Scientist: The surface in question is a largely helical face of RpfG, a cyclic di-GMP phosphodiesterase from Bacillota, and a 91-residue minibinder covers it.

The target sequence is MDTVQKTAAGSQQRILEFDLASELHHGMLVSNLAYAVAEEMGLPHEQCYELAIAGMLHDIGKLKLTSYINGQEQDPLVIEELKYVRMHSALGYEELKGQGYSDFVLESILYHHENYDGSGYPSNKAGDDIPIGARILRVCDVYAALISDRPYRRGFDISSVMELMIDEVKNFDMQVFLAFQRVVHNGDGQNFYKRGGQHGIKEETGNRYEGHFTKRDGNP

The starting binder is MDLKEKIIIYLMIAAAYLIAMFLFSSSSSSSSSSSSPPPESLYESISSLLDKVEGDESVEELEERVKKILKKHGAEDIFKKLLNIFLSILK

Folding the sequences together gives this model.
Amino acid sequence: MDTVQKTAAGSQQRILEFDLASELHHGMLVSNLAYAVAEEMGLPHEQCYELAIAGMLHDIGKLKLTSYINGQEQDPLVIEELKYVRMHSALGYEELKGQGYSDFVLESILYHHENYDGSGYPSNKAGDDIPIGARILRVCDVYAALISDRPYRRGFDISSVMELMIDEVKNFDMQVFLAFQRVVHNGDGQNFYKRGGQHGIKEETGNRYEGHFTKRDGNP
Amino acid sequence: MDLKEKIIIYLMIAAAYLIAMFLFSSSSSSSSSSSSPPPESLYESISSLLDKVEGDESVEELEERVKKILKKHGAEDIFKKLLNIFLSILK
Repeated sequence: MDTVQKTAAGSQQRILEFDLASELHHGMLVSNLAYAVAEEMGLPHEQCYELAIAGMLHDIGKLKLTSYINGQEQDPLVIEELKYVRMHSALGYEELKGQGYSDFVLESILYHHENYDGSGYPSNKAGDDIPIGARILRVCDVYAALISDRPYRRGFDISSVMELMIDEVKNFDMQVFLAFQRVVHNGDGQNFYKRGGQHGIKEETGNRYEGHFTKRDGNP
Repeated sequence: MDLKEKIIIYLMIAAAYLIAMFLFSSSSSSSSSSSSPPPESLYESISSLLDKVEGDESVEELEERVKKILKKHGAEDIFKKLLNIFLSILK
């Protein structure tokens, strides 16, 4: 009642209550995919498990922040949200580094918003200066976000997700991206995708598959 | 339900899920088929909790169901430890 309809631009989407099932599905997707990508890349088994933990937990601080921001005005909150996301990553690192989490988990979470070309945050790390776990989480998080239904749009089919990610490939470590593609292509990714994305019901893939440009028309 | 309760439920299910994934992925079961089939059964049990998270249960009721499921697999103590770690992150 207080939500769905009051605004013009993002009316049905700006009322983000914590949707527990959706957030759990997202965390499970990122966790499983990051584990599999780390294995595909030959990381030690201990680090593969640590990435599963980091993938499952990476959204918890963001979800908490997003909930607070949805309780306030949008435009100023968007700017503050970006600042808080950067601060939460750094503060989360500092709060956790003495509590039994390995540096690998903590740095993977802290830097998973860094882009390989140096355009990310919180530190504008570039290339191999970004910890490998963070480079893996970056790819997995983007994939999971694109294939999942969101309150404001349906998830994309895998082919569309790959095209969208290739358009932004400068954000990713290429060795990580290729390993991720092998993981998703090899069948186990279908299980992740089937459970987390659609309900096995008609994705809008067919409409775009009909020999059309990608979605350059802005936000659908 | 308020935001803290939802976050606590998230962390409980996340902890249980990670434990299930660890047990399943370790394959420390015998090298033949999964020596005892529990990891898939546990995974299904935890996934079914997602279908029932509709607010008709209290946090305490859900916690008891999670513990009961994990106790069947000998994982209740690990769950308590992992959940404590998760909850400390939110503080």

How does the binder sit?

Colleague: Its first helix lies along target residues including Leu20, Leu24, Met28 and Met56, with the second and fourth helices adding contacts. All structures and binding effects here are predictions, not experimental findings.

Scientist: What does the first step, I13V/L90V, do?

Colleague: It is computed to be neutral, so the starting design remains the running best. Valine at binder position 13 reaches target Leu24 just as isoleucine does, and position 90 has no lasting target contact either way.

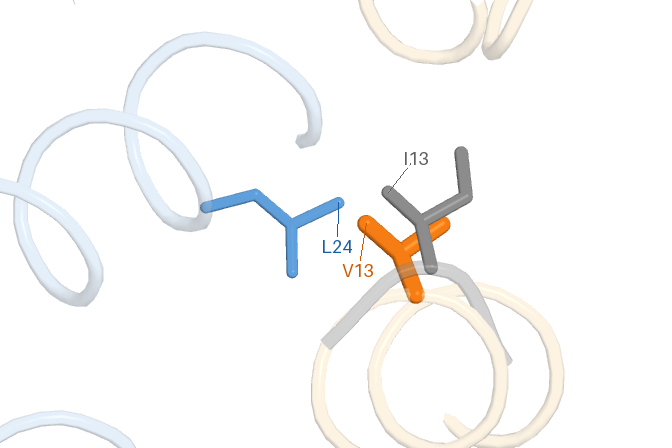
I13V beside target Leu24, with the old side chain gray, the new one orange and target residues blue. The close-ups each come from a single predicted structure, whose polar contacts are dashed; some don't hold up in repeat predictions, and the text doesn't count them.

Scientist: And K6V/Y10N?

Colleague: The pair is computed to be strongly unfavorable, with no reliable placement of the binder. In the running best, Lys6 forms a salt bridge with target Glu17. Binder Tyr10 lies against target Leu20, Glu23 and Leu24 and hydrogen-bonds to the Met56 backbone. Valine has no charge and asparagine lacks the ring's reach, so either loss could matter.

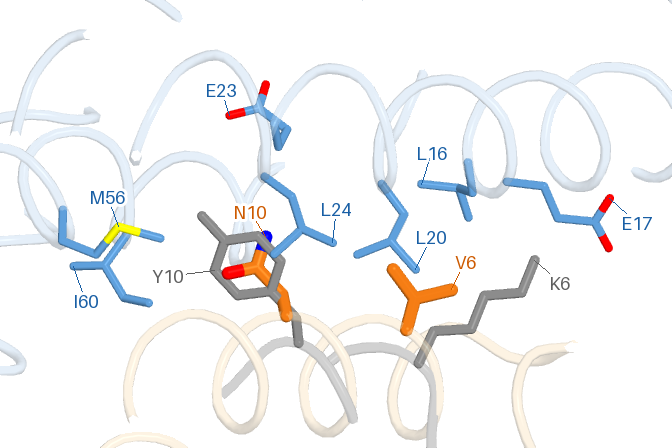
K6V/Y10N with target Glu17, Leu20, Glu23, Leu24 and Met56.

Scientist: What about Y10R/F86Y?

Colleague: This is also computed to be strongly unfavorable, leaving the pose uncertain. Arginine puts a charge where the binder's tyrosine ring meets leucines. Binder Phe86, in the fourth helix, rests on target Leu57, where an added hydroxyl may be unwelcome.

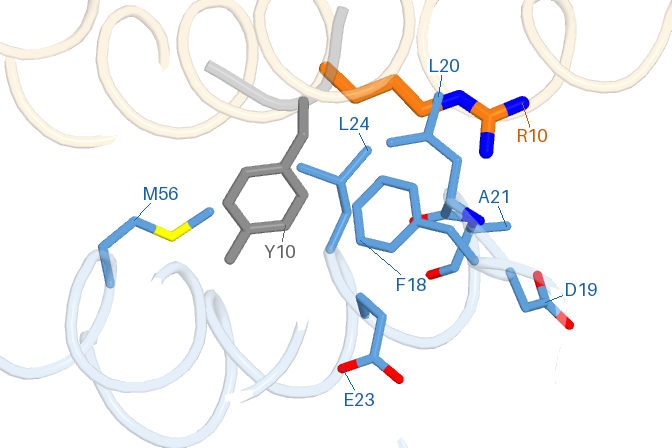
Y10R, overlaid on the earlier pose, with target Leu20, Glu23, Leu24 and Met56.

Scientist: How does L3A/Y10I fare?

Colleague: The effect is computed to be very unfavorable, and no dependable pose emerges. Alanine shortens binder Leu3, which touches target Phe18 and Ser67. Isoleucine keeps position 10 hydrophobic but offers neither a ring nor a hydroxyl.

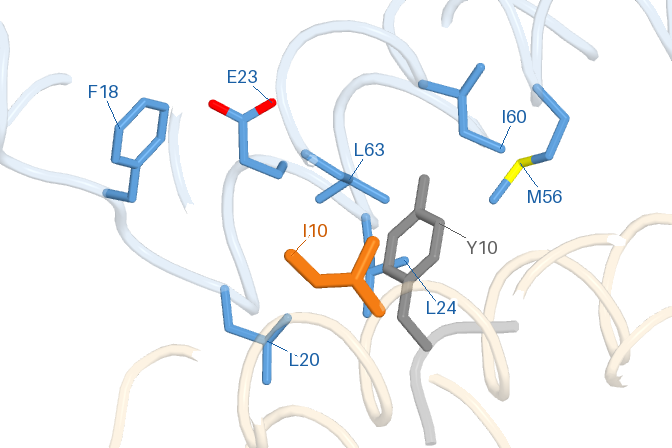
Y10I among target Phe18, Leu20, Leu24 and Met56.

Scientist: And M21Q alone?

Colleague: That mutation is computed to be unfavorable, and the binder's placement becomes doubtful. Binder Met21 sits against target Asn32 and Tyr35. Glutamine is similar in length but polar, which suggests this spot prefers a nonpolar side chain despite its polar neighbors.

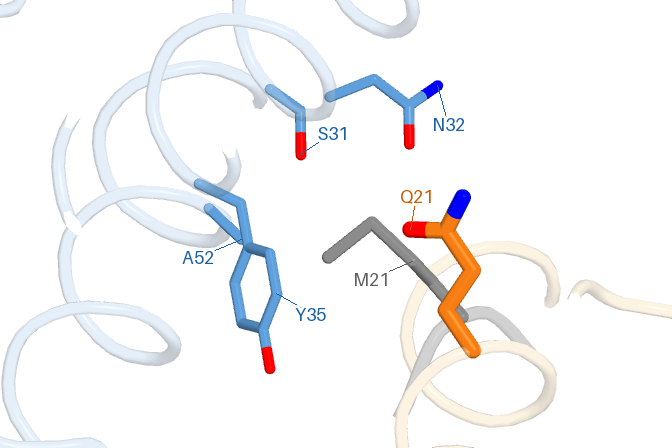
M21Q, overlaid on the earlier pose, with target Ser31, Asn32, Tyr35 and Ala52.

Scientist: What comes of Y17F/S88K?

Colleague: It is computed to be strongly favorable and becomes the running best. Binder Phe17 keeps the tyrosine's contacts with target Met28 and Met56, and shedding a hydroxyl may suit those nonpolar partners. Binder Lys88 only grazes target Gln99, giving up the serine's hydrogen bond, while binder Ile89 gains contact with target Glu95. The contacts don't clearly explain so large a gain, and neither mutation can take sole credit.

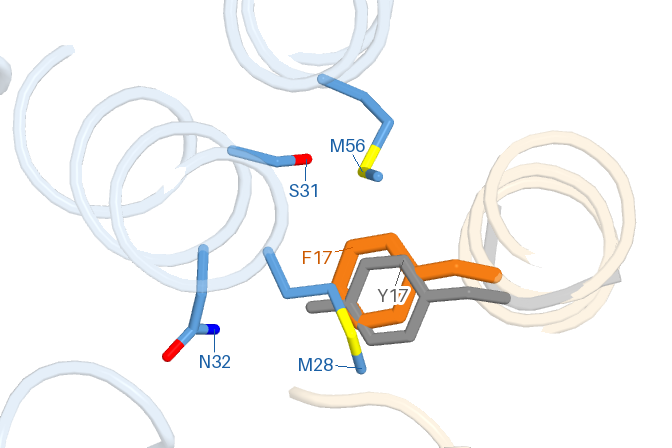
Y17F with target Met28, Ser31, Asn32 and Met56.

Scientist: From there, what does L3V/K6E do?

Colleague: The combination is computed to be unfavorable and is dropped. Binder Val3 keeps target Ser67 but loses Phe18. In the running best, Lys6 hydrogen-bonds to the backbone of that Phe18. Binder Glu6 touches target Phe18 and Leu20 but lacks the bond, so the grip on this loop probably loosens.

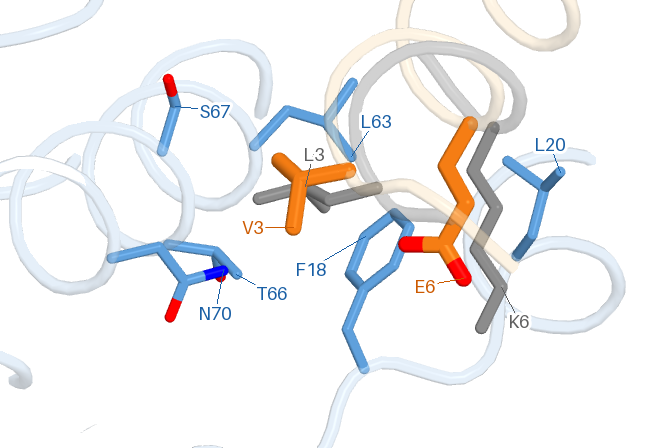
L3V/K6E with target Phe18, Leu20 and Ser67.

Scientist: How about K6W/F17S?

Colleague: Together they are computed to be strongly unfavorable, with no trustworthy pose. Tryptophan replaces the binder lysine that bonds to target Phe18, and serine removes the ring lying on target Met28 and Met56, possibly leaving a hydrophobic gap.

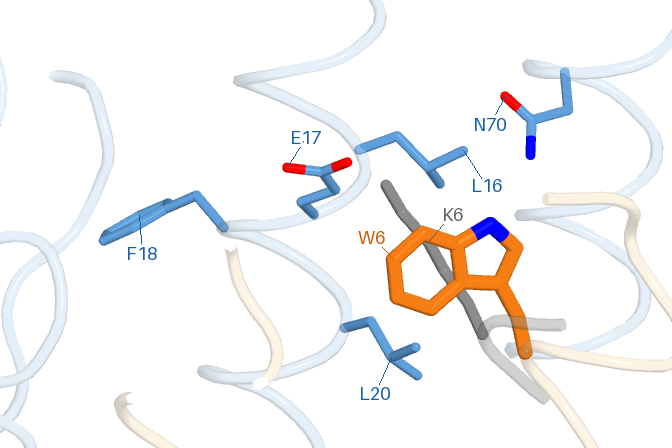
K6W near target Glu17, Phe18 and Leu20.

Scientist: And I85L?

Colleague: This mutation is computed to be favorable and joins the running best. Binder Ile85 only brushes target Gln99, whereas leucine settles against both Gln99 and Tyr101. Branching farther from the backbone may fit this loop better. The gain comes even though binder Leu50 loses target His25 and binder Ile89 loses Glu95.

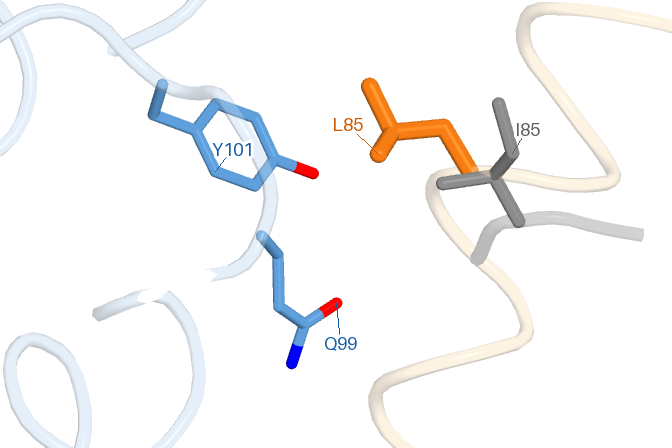
I85L beside target Gln99 and Tyr101.

Scientist: What happens with Y10K/F22Y?

Colleague: The outcome is computed to be strongly unfavorable, and the pose is unresolved. Lysine is unlikely to reproduce the broad contact of binder Tyr10 with target Phe18, Leu20, Glu23, Leu24 and Met56. Binder position 22 also gains a hydroxyl where its ring meets target Tyr49 and Ile53.

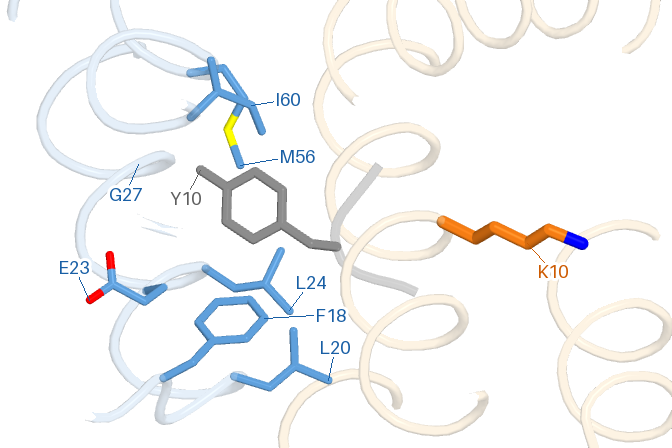
Y10K, overlaid on the earlier pose, with target Phe18, Leu20, Glu23, Leu24 and Met56.

Scientist: What of L11I/F17L?

Colleague: These are computed to be highly unfavorable, with no convincing placement. Binder Leu11 only skims target Leu57 and Ile60, while binder Phe17 now lies against target Met28 and Phe192. Leucine may not replace that flat ring, though a beta-branched isoleucine at 11 could also disturb the helix.

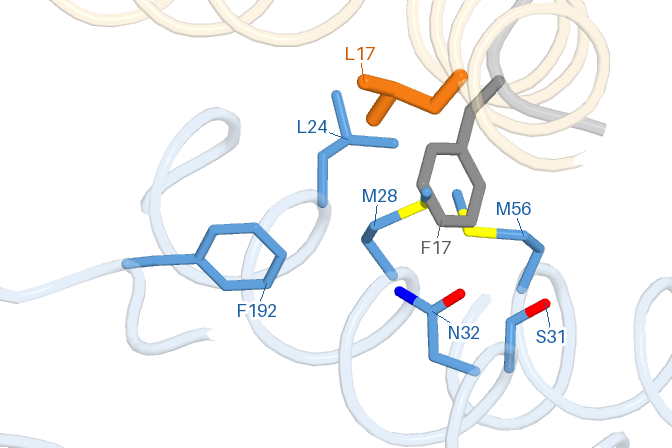
F17L with target Met28, Met56 and Phe192.

Scientist: And M21I/F24R?

Colleague: The step is computed to be favorable, and both mutations carry forward. Binder Ile21 keeps target Tyr35 and Ala52 but lets go of Ser31 and Asn32. Binder Arg24 hydrogen-bonds to that Asn32, where phenylalanine has no stable contact. Binder Phe17 also picks up target Ser31, while binder Phe22 loses Ile53. Staying nonpolar at 21 while adding a polar bond nearby may help, but the effects can't be separated.

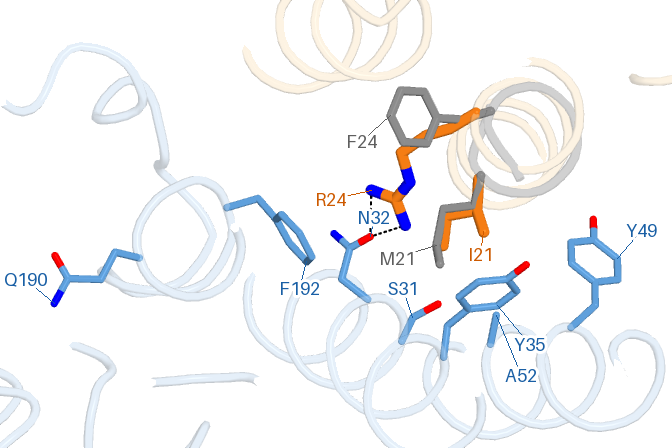
M21I/F24R with target Ser31, Asn32, Tyr35 and Ala52.

Scientist: What does I7W/L18W give?

Colleague: It is computed to be strongly unfavorable, and the binder has no assured position. Binder Ile7 touches target Leu63, and binder Leu18 nestles among target Ala52, Ile53 and Met56. Tryptophan may be too bulky at either site.

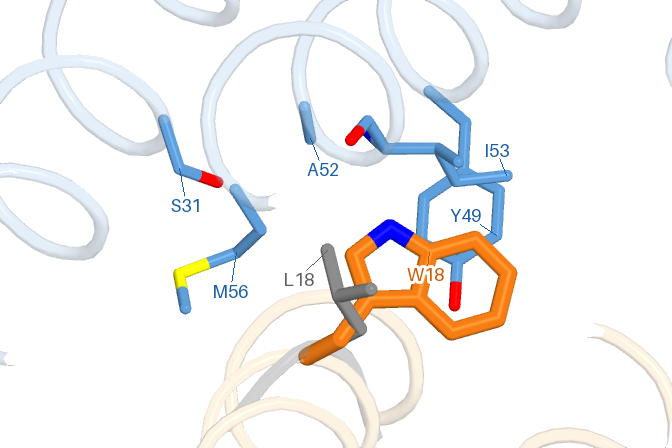
L18W, overlaid on the earlier pose, with target Tyr49, Ala52, Ile53 and Met56.

Scientist: How does R24N/L50V turn out?

Colleague: This pair is computed to be favorable and gives a new running best. Binder Asn24 has no persistent contact, so the bond to target Asn32 appears dispensable. In the second helix, binder Val50 keeps the leucine's contacts with target Leu24 and Met28 and adds Ala21 and His25. Binder Val53 also reaches target Ala21, and binder Ser25 meets target Tyr35 and hydrogen-bonds to Tyr49. The smaller valine may allow closer seating, though it isn't tested alone.

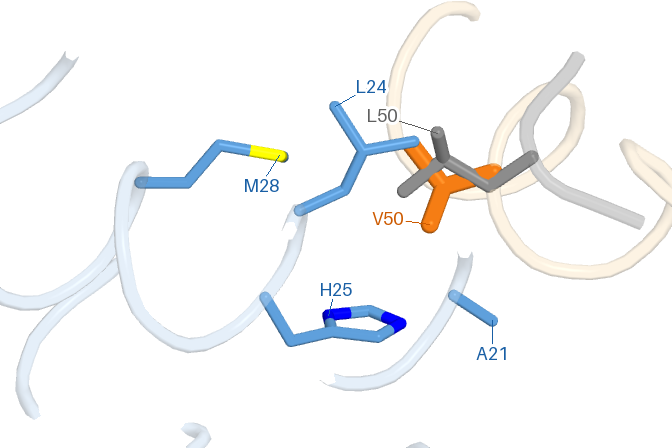
L50V with target Ala21, Leu24, His25 and Met28.

Scientist: And P39A?

Colleague: Its effect is computed to be negligible, so the proline stays. Neither residue in this binder loop makes lasting contact with the target.

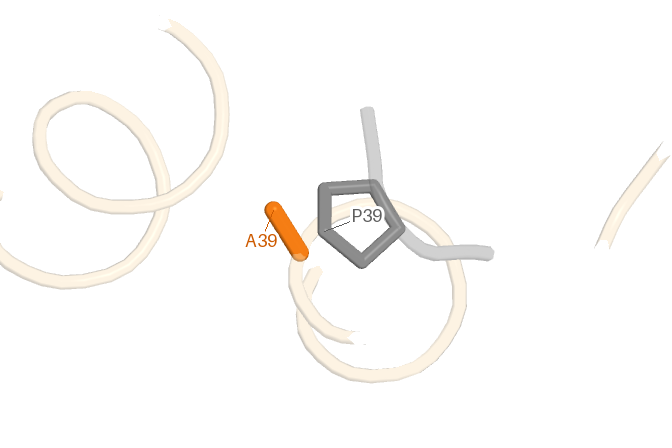
P39A, with no target residue close enough to draw.

Scientist: What about I7L/S28R?

Colleague: The result is computed to be about neutral, and neither is kept. Binder Leu7 rests on target Phe18 and Leu63, which isoleucine only grazes. Binder Arg28 forms a salt bridge with target Glu39, where serine has no regular partner, but binder Val50 loses target Ala21. New contacts don't guarantee a predicted gain.

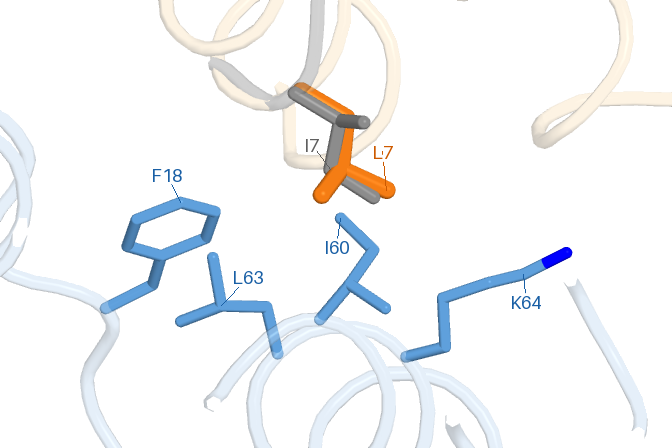
I7L with target Phe18, Ile60, Leu63 and Lys64.

Scientist: Which design comes out best overall?

Colleague: The one carrying Y17F/M21I/F24N/L50V/I85L/S88K. Relative to the start it is computed to be strongly favorable, and its modelled interface is confident.

Its sequence is MDLKEKIIIYLMIAAAFLIAIFLNSSSSSSSSSSSSPPPESLYESISSLVDKVEGDESVEELEERVKKILKKHGAEDIFKKLLNLFLKILK

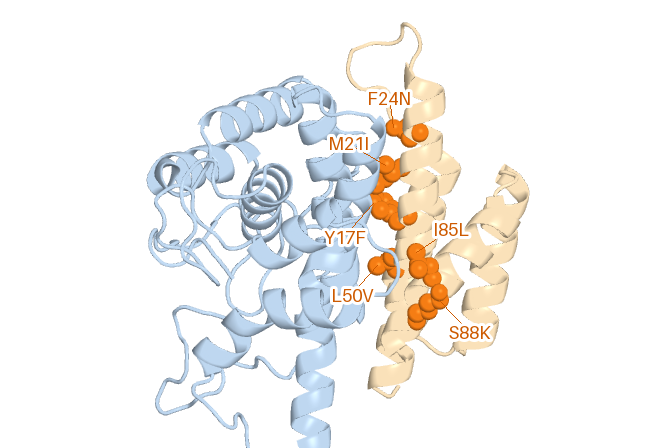
The final complex, with the target pale blue, the binder pale orange and side chains that differ from the start as orange spheres.

Scientist: So what does this target want from a binder?

Colleague: The predictions favor a mostly hydrophobic stripe along the binder's first helix. That means tyrosine at 10, covering target Leu20 and Leu24 and bonding to the Met56 backbone, phenylalanine at 17 against target Met28, leucine at 18 against target Ala52 and Ile53, and a nonpolar residue at 21 against target Tyr35. Binder Leu3 and Lys6 hold target Phe18. On the flanks, they favor a compact valine at 50 by target Leu24 and His25, and leucine at 85 by target Tyr101.

They disfavor glutamine at 21, and every design that replaces Tyr10 or Lys6, removes the ring at 17, or puts tryptophan at 7 and 18. Those latter warnings all rest on paired mutations, so they mark risky positions without settling each one's share.